Designing a minibinder against a Streptomyces DUF732 domain-containing protein

How can a small protein grip a helical surface where short side chains lie among long, polar ones? This site on a DUF732 domain-containing protein from Streptomyces mixes alanines and threonines with glutamines, arginines and a tyrosine. A partner must cover the nonpolar patches while accommodating the polar groups around them.

Target sequence: MSGPDGPHRRAYLQTLETADQRLTADPDEAVDNGRNGCLDILRHKPGPTQIGNMQRRFSTQVPDLNPAAAQTVLAAARAYICPDA

Starting binder sequence: MTVIVRDARSNATAIAVRMPDGSVTVIAHDRETGKLRAKVTVPASRFGRRASRRDLRRLAEEVLRRLR

The predicted pose of the binder on its target:
């Protein structure tokens, strides 16, 4: 999984900040988590699984990340990391 | 709940997010540069009920239209 490029990385991280500013405490990790979310999407994981995996990926920075915020990360990943997914 | 809308005329992508408090935030970025072009938060009271997917899409489309 490649990317995101500079403009898309910026948009992705800014979107995460809107959901919960702790999501971007480690920006490189946040991007890596977005790439892994894209892989779940491409592998056709069920929606609840995609959300649960995303909650786990961020559990250190955001314990008890709510499902809406996790879904926001997945939406940002689909918008800016894997737009063809 | 989230909705993504892309708009060629404004050259921007908008994401609408329903927050836990029932408000909706729409954030729009330029498609080519990634720069922030809009951030709008609409309080929960404006929806009567919890905002629907259709409400989110309408808000995202309105934001994009104003950027044209």
């Amino acid at each position: 999984m490649s990317g995101p490029d500079g403009p898309h990385r910026r948009a992705y991280l800014q979107t995460l900040e809107t959901a919960d500013q702790r999501l971007t405490a480690d920006p490189d990790e946040a991007v890596d988590n977005g790439r892994n979310g894209c892989l779940d999407i491409l592998r056709h994981k069920p929606g609840p699984t995609q959300i649960g995996n995303m909650q786990r990926r961020f559990s250190t920075q955001v314990p008890d990340l709510n499902p809406a915020a996790a879904q926001t990360v997945l939406a940002a990943a689909r918008a800016y990391i894997c737009p063809d997914a | 709940m989230t909705v993504i809308v892309r708009d060629a005329r404004s050259n921007a992508t908008a994401i609408a997010v329903r927050m836990p408090d029932g408000s909706v935030t729409v954030i729009a970025h330029d498609r080519e540069t990634g720069k922030l072009r809009a951030k709008v938060t609409v309080p929960a009271s404006r929806f009567g009920r919890r905002a629907s997917r259709r409400d989110l899409r309408r808000l995202a489309e309105e934001v994009l239209r104003r950027l044209r």

All structures and effects on binding described here came from computation rather than experiment.

The 68-residue binder began with three strands against the target's helices. Its Thr2, Ile4, Thr13, Ile15 and Val17 covered the target's surface from Thr72 to Tyr80, while its Thr25, Ile27 and His29 met target residues from Ala11 to Thr18. Every change was made in the binder, on the running best, initially this starting design.

1. Changing glycine 34 to isoleucine was predicted to weaken binding greatly. This loop glycine had lain lightly against target Pro7, Arg10, Ala11 and Gln14, and the variant had no reliable bound position. Glycine needs little room and permits unusual backbone angles, so a branched side chain may have crowded the target or strained the loop.

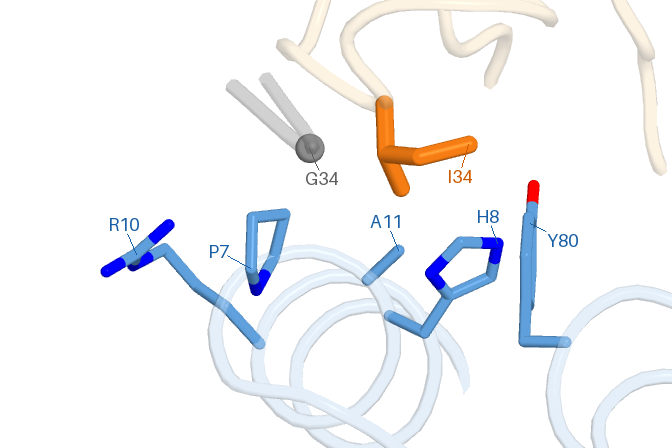
Glycine 34 to isoleucine near target Pro7, Arg10 and Ala11, with the old residue in gray, the new in orange and the target's residues in blue. The close-ups each come from a single predicted structure, whose polar contacts are dashed; the text counts only contacts that most of the models share.

2. With isoleucine 4 to serine and glycine 34 to serine, modelled binding was far weaker than that of the running best. Ile4, in the first strand, had covered target Ala75 and Ala79, and no dependable complex emerged afterward. Serine offers little nonpolar surface at position 4 yet adds bulk at 34, so either change could have been responsible.

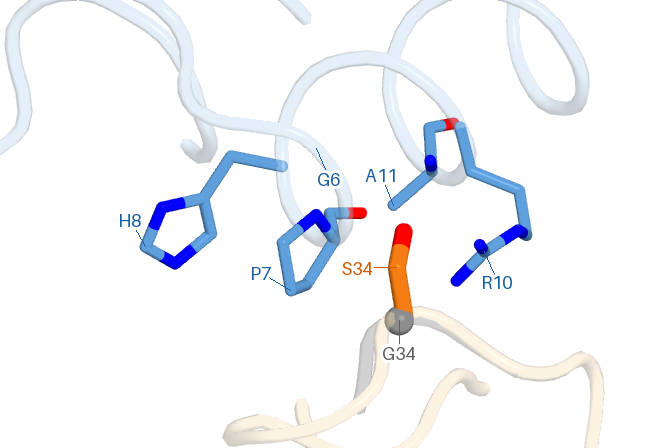
Glycine 34 to serine, laid onto the earlier design's pose, near target Pro7, Arg10 and Ala11.

3. The variant with valine 17 to threonine and arginine 18 to methionine brought neither predicted gain nor loss, and was set aside. In the second strand, Val17 had rested on target Thr72, which the similarly shaped but more polar threonine only grazed. Position 18 brushed target Ala68 before and after. A new backbone hydrogen bond between binder Arg31 and target His8 may have offset the looser packing.

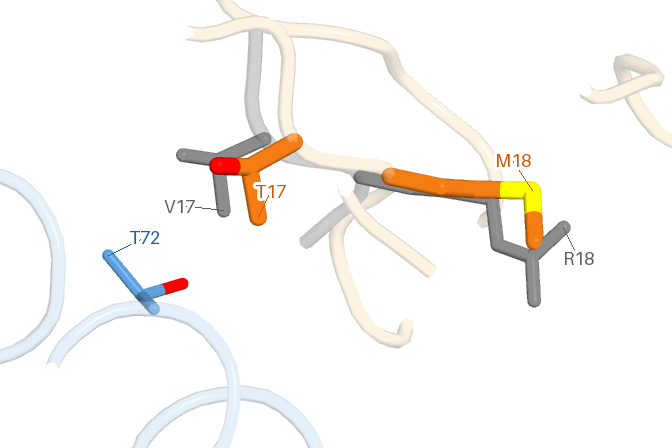
Valine 17 to threonine and arginine 18 to methionine, with target Thr72.

4. When isoleucine 4 to threonine and glutamate 32 to asparagine were introduced, predicted binding weakened. Ile4 had lain on target Ala75 and Ala79, whereas the loop residue Glu32 had only skimmed target Pro7. The variant could not be placed with confidence. Threonine keeps isoleucine's branching but covers methyl groups less well, a plausible though unisolated cause.

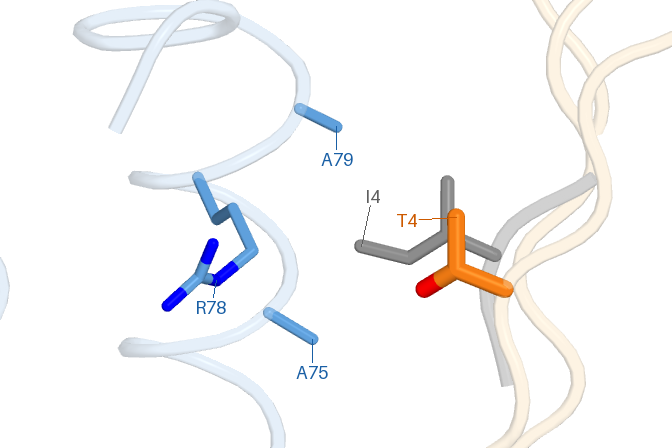
Isoleucine 4 to threonine beside target Ala75, Arg78 and Ala79.

5. Changing isoleucine 4 to glutamate, threonine 13 to leucine and histidine 29 to tyrosine would probably compromise binding severely. Besides Ile4's alanine contacts, Thr13 had leaned on target Tyr80, and His29 had met target Ala11 and hydrogen-bonded to target Gln14. The variant's placement was uncertain. Charge against a nonpolar patch, or extra bulk at the other two positions, might explain the loss.

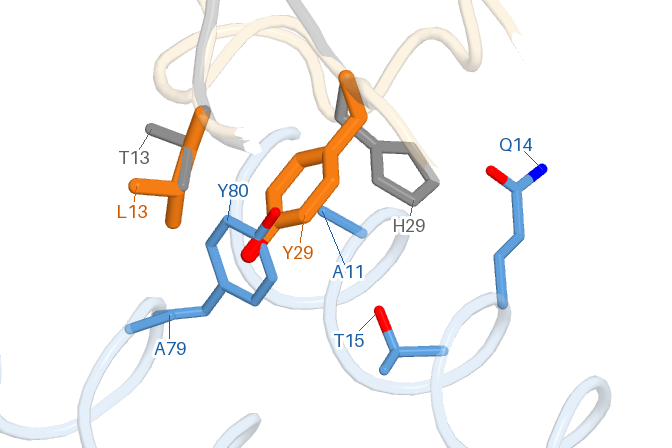
Histidine 29 to tyrosine and threonine 13 to leucine, laid onto the earlier design's pose, near target Ala11, Gln14 and Tyr80.

6. Arginine 6 to lysine, isoleucine 15 to methionine and arginine 31 to aspartate together gave a large loss in computed affinity. Ile15, in the second strand, had nestled against target Ala76, Ala79 and Tyr80. Arg6 had lightly touched target Arg78, Ala79 and Pro83, and Arg31 target His8. No trustworthy arrangement remained. Flexible methionine may have fitted less snugly than isoleucine, but the other changes could also have mattered.

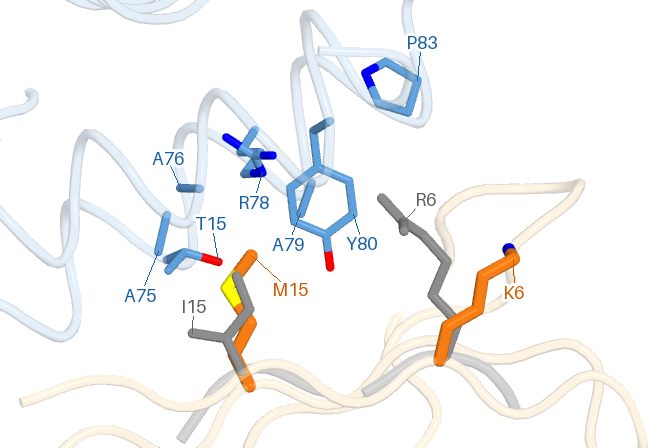
Isoleucine 15 to methionine and arginine 6 to lysine near target Ala76, Arg78, Ala79 and Tyr80.

7. Combining proline 20 to threonine, glycine 34 to tyrosine and lysine 35 to asparagine was predicted to weaken binding sharply. All three loop residues had made only glancing contacts: Pro20 with target Asn66, Gly34 with the target's Pro7 to Gln14 region, and Lys35 with target Arg10. The variant found no convincing position. An aromatic ring at 34 could have repeated the difficulty inferred for isoleucine.

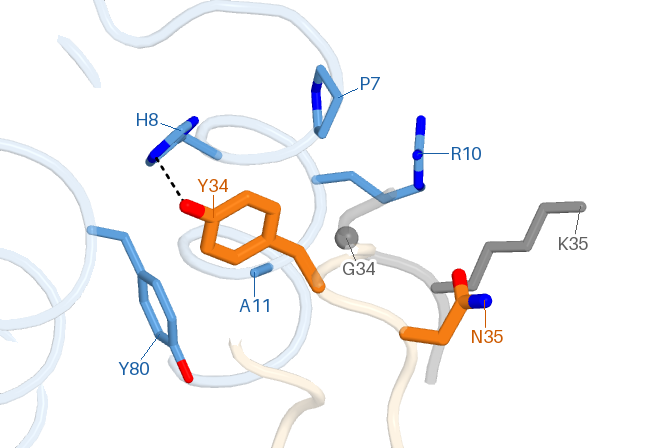
Glycine 34 to tyrosine and lysine 35 to asparagine near target Pro7, Arg10 and Ala11.

8. With methionine 1 to tyrosine, proline 20 to methionine and glutamate 32 to methionine, modelled binding was on par with the running best. Position 1 went from grazing target Ala68 and Gln71 to a backbone hydrogen bond with Gln71. Met20 settled onto target Asn66 and Ala68, while position 32 still just brushed target Pro7. The contacts did not explain why nothing was gained, and the changes were not kept.

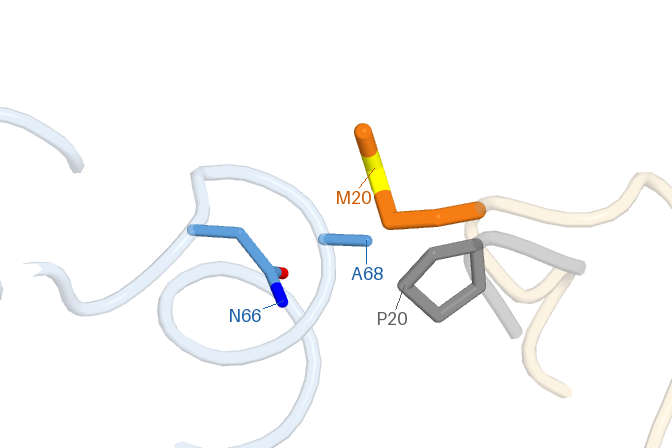
Proline 20 to methionine beside target Asn66 and Ala68.

9. The variant with isoleucine 15 to glutamate and methionine 19 to asparagine was predicted to bind far worse and was dropped. Ile15 had covered target Ala76, Ala79 and Tyr80, and Met19 had just reached target Thr18 and Ala19. No reliable complex was obtained. Both changes put polar groups against largely nonpolar surface, where shedding water would probably be costly.

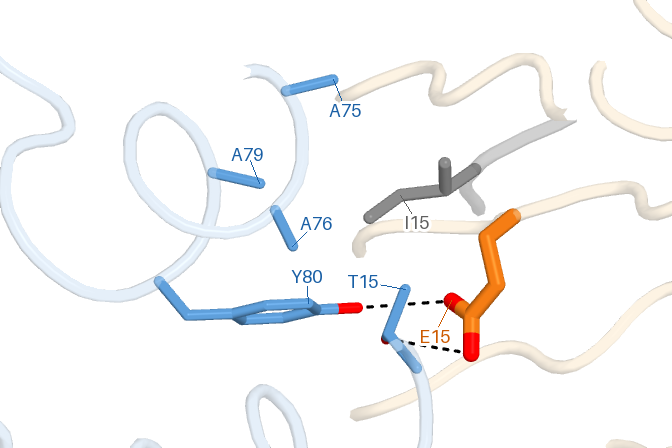
Isoleucine 15 to glutamate near target Ala76, Ala79 and Tyr80.

10. When threonine 13 to tyrosine, glutamate 32 to aspartate and leucine 36 to asparagine were introduced, computed binding fell steeply. Thr13 had rested against target Tyr80, while Glu32 and Leu36 had skimmed target Pro7 and Gln14, respectively. The variant's orientation was unresolved. As with leucine earlier, a larger residue at 13 may have lacked room, although neither was tested alone.

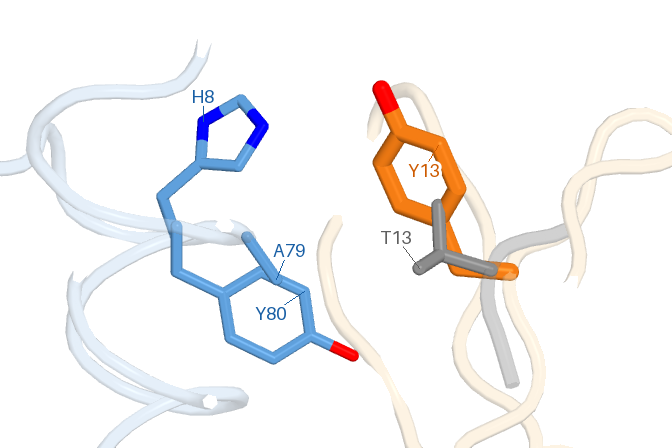
Threonine 13 to tyrosine near target His8, Ala79 and Tyr80.

11. Changing valine 17 to leucine and leucine 64 to alanine would probably improve binding, and this variant became the running best. Valine had reached only target Thr72, but the longer leucine also met target Thr18 and Ala19, spanning two helices. Position 64, in the binder's helix, had no lasting target contact in either form. Binder Thr2 gained a hydrogen bond to target Thr72 and binder Arg31 a backbone one to target His8, while binder Ile15 left target Ala76. Leucine's reach offered a plausible explanation, but the two changes were not separated.

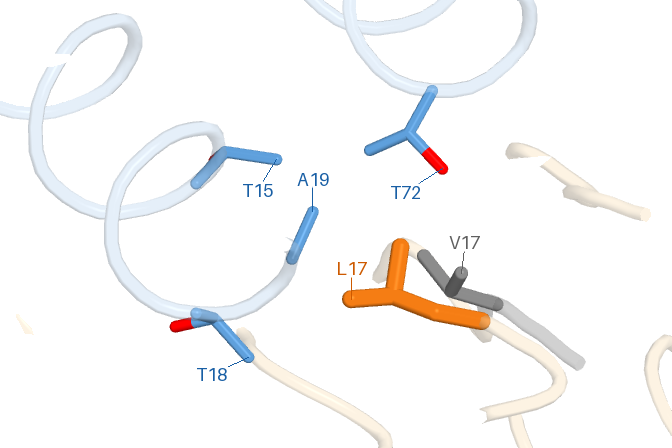
Valine 17 to leucine among target Thr15, Thr18, Ala19 and Thr72.

12. Lysine 35 to arginine gave essentially no change in computed affinity and was not retained. Neither loop side chain held a persistent contact with the target in this background, and the exchange preserved the positive charge, which probably accounted for its small effect.

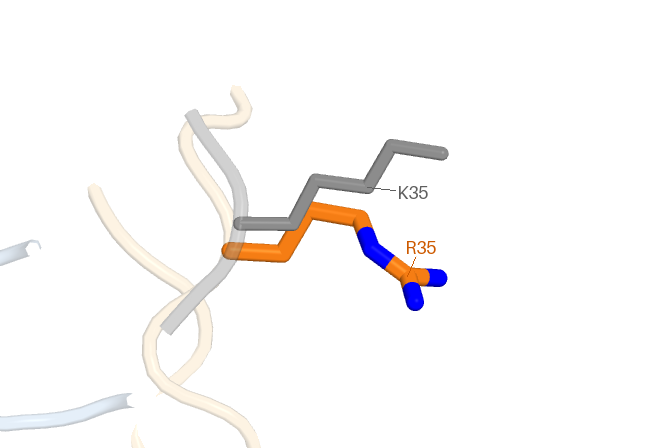
Lysine 35 to arginine, with no target residue close enough to be drawn.

13. Changing isoleucine 27 to proline was predicted to weaken binding greatly. In the running best, this third-strand isoleucine lay on target Gln14 and Thr15. Proline kept no regular contact, and binder Thr2 lost its packing against target Thr72. Proline is short and lacks a backbone NH for strand pairing, so it may have left a gap or distorted the sheet, at least with these neighbors.

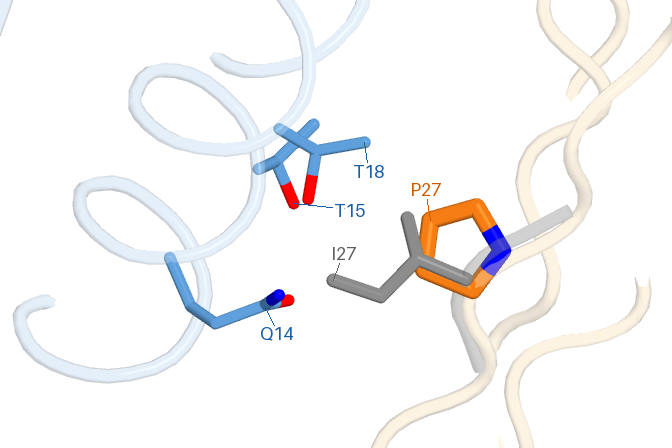
Isoleucine 27 to proline near target Gln14, Thr15 and Thr18.

14. With methionine 19 to phenylalanine, isoleucine 27 to proline and lysine 35 to arginine, modelled binding was far stronger, and all three changes entered the running best. Phe19 lay firmly on target Thr18 and Ala19, which methionine had only grazed. Pro27 gave up target Gln14 and Thr15 and just brushed Thr18, and Arg35 came near the like charge of target Arg10. The first strand's contacts shifted too: Met1 gained a backbone hydrogen bond to target Gln71, Thr2 moved from target Thr72 to Gln71, and Ile4 reached target Arg78. Since proline alone had been harmful and arginine alone neutral, the aromatic ring may have supported a different fit that tolerated proline. Phenylalanine was never tested alone, however, so the gain belonged to the combination.

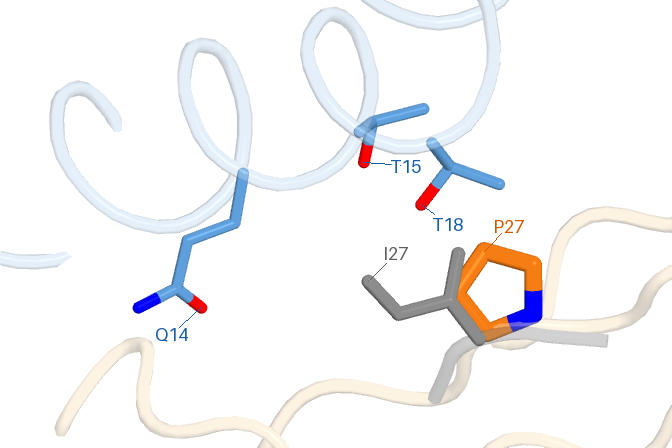
Isoleucine 27 to proline in the three-change variant, near target Gln14, Thr15 and Thr18.

15. The proline 20 to leucine variant was predicted to bind better and became the running best. Proline had by now rested on target Ala68, and leucine kept that contact while adding target Asn66. Wider nonpolar coverage probably helped. Methionine had reached the same pair without benefit in variant 8, so side-chain shape or the surrounding sequence may also have mattered.

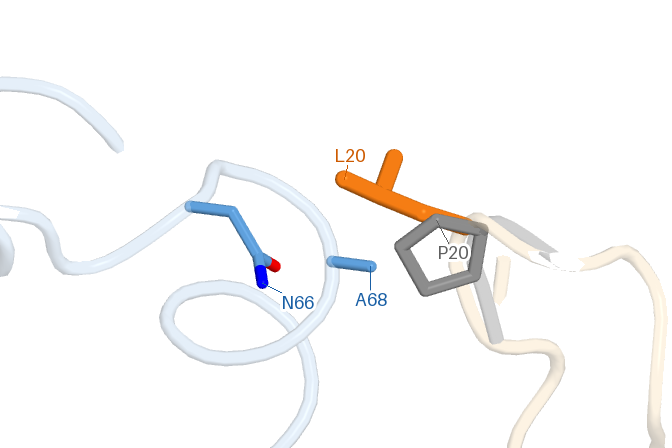
Proline 20 to leucine beside target Asn66 and Ala68.

16. When arginine 35 to tryptophan was introduced, predicted binding was greatly weakened. Arg35 had sat close to target Arg10, so removing its charge might have seemed helpful, yet the variant had no credible bound arrangement. The contacts did not explain this, though the loop may have needed a flexible, water-exposed side chain rather than a bulky ring.

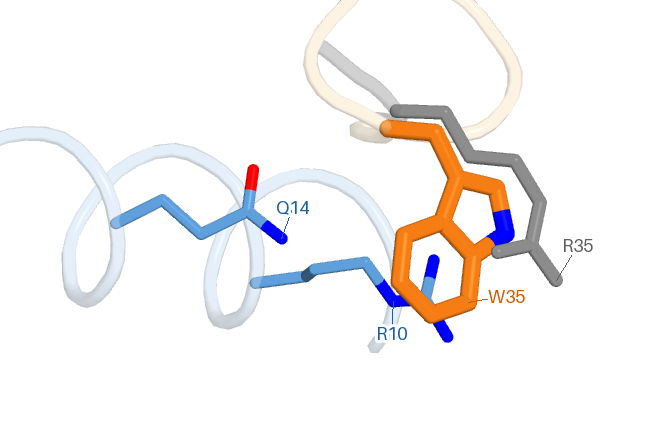
Arginine 35 to tryptophan near target Arg10 and Gln14.

17. Changing leucine 20 to lysine would probably compromise binding severely. Leucine had covered target Asn66 and Ala68, whereas lysine held on to neither, presumably favoring water. Binder Arg31 gained a backbone hydrogen bond to target His8, but binder Thr2, Ile4 and Ile15 lost their packing on target Gln71, Arg78 and Ala79, respectively. The loop contact thus appeared to help seat the neighboring strands.

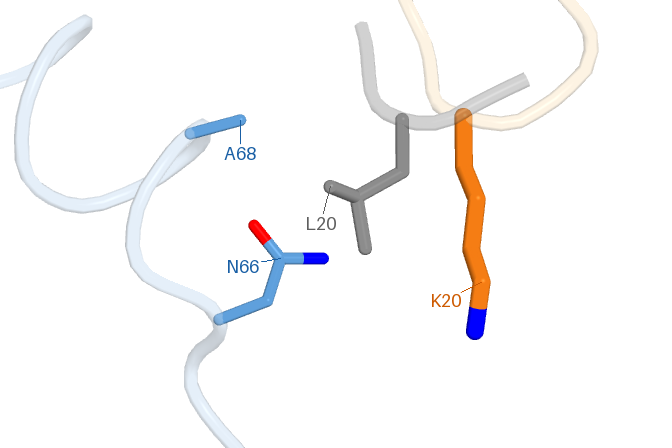
Leucine 20 to lysine beside target Asn66 and Ala68.

18. Isoleucine 4 to tyrosine, glycine 34 to glutamate and lysine 39 to arginine gave a large loss in computed affinity. Ile4 had spanned target Ala75, Arg78 and Ala79. Gly34 had skimmed target Pro7, Arg10 and Ala11, and Lys39, in the fourth strand, target Thr18. The variant could not be positioned reliably. Crowding at 4 or 34 was plausible, but neither was isolated.

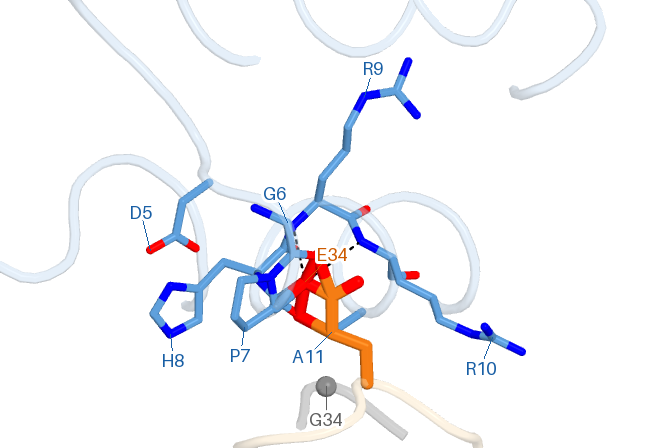
Glycine 34 to glutamate near target Pro7, His8, Arg10 and Ala11.

The best design overall was variant 15, which carried Leu17, Phe19, Leu20, Pro27, Arg35 and Ala64. It had a confidently modelled interface and was predicted to bind far better than the start.

Final binder sequence: MTVIVRDARSNATAIALRFLDGSVTVPAHDRETGRLRAKVTVPASRFGRRASRRDLRRLAEEVARRLR

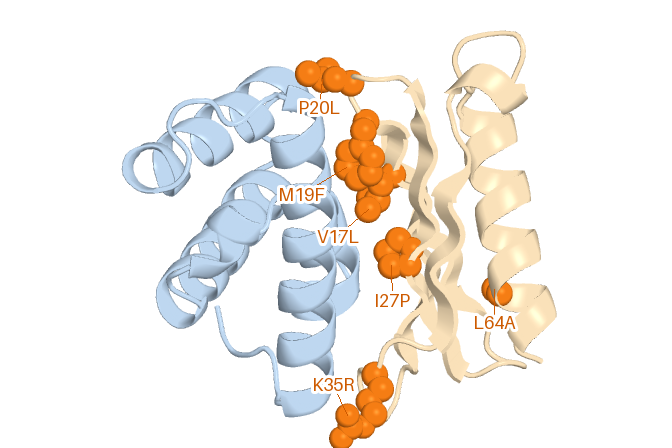
The final complex, with the target in pale blue, the binder in pale orange and side chains that differ from the start as orange spheres.

For this target, the predictions favored well-fitted nonpolar side chains over its alanines and threonines. Binder Ile4 covered target Ala75, Arg78 and Ala79, and binder Ile15 and the compact Thr13 met target Tyr80. The improved designs placed Leu17 on target Thr72, Phe19 on target Thr18 and Ala19, and Leu20 on target Asn66 and Ala68, with only Leu20 isolated as a gain. Hydrogen bonds complemented this packing, linking binder Met1, Arg6, His29 and Thr33 to target Gln71, Arg78, Gln14 and Arg10, respectively.

The predictions also favored keeping glycine at binder position 34 and lysine or arginine at 35. They argued against lysine at 20, tryptophan at 35, and proline at 27 without its accompanying changes. Replacing Ile4, Thr13 or Ile15 also appeared unfavorable, although that evidence came only from combined changes.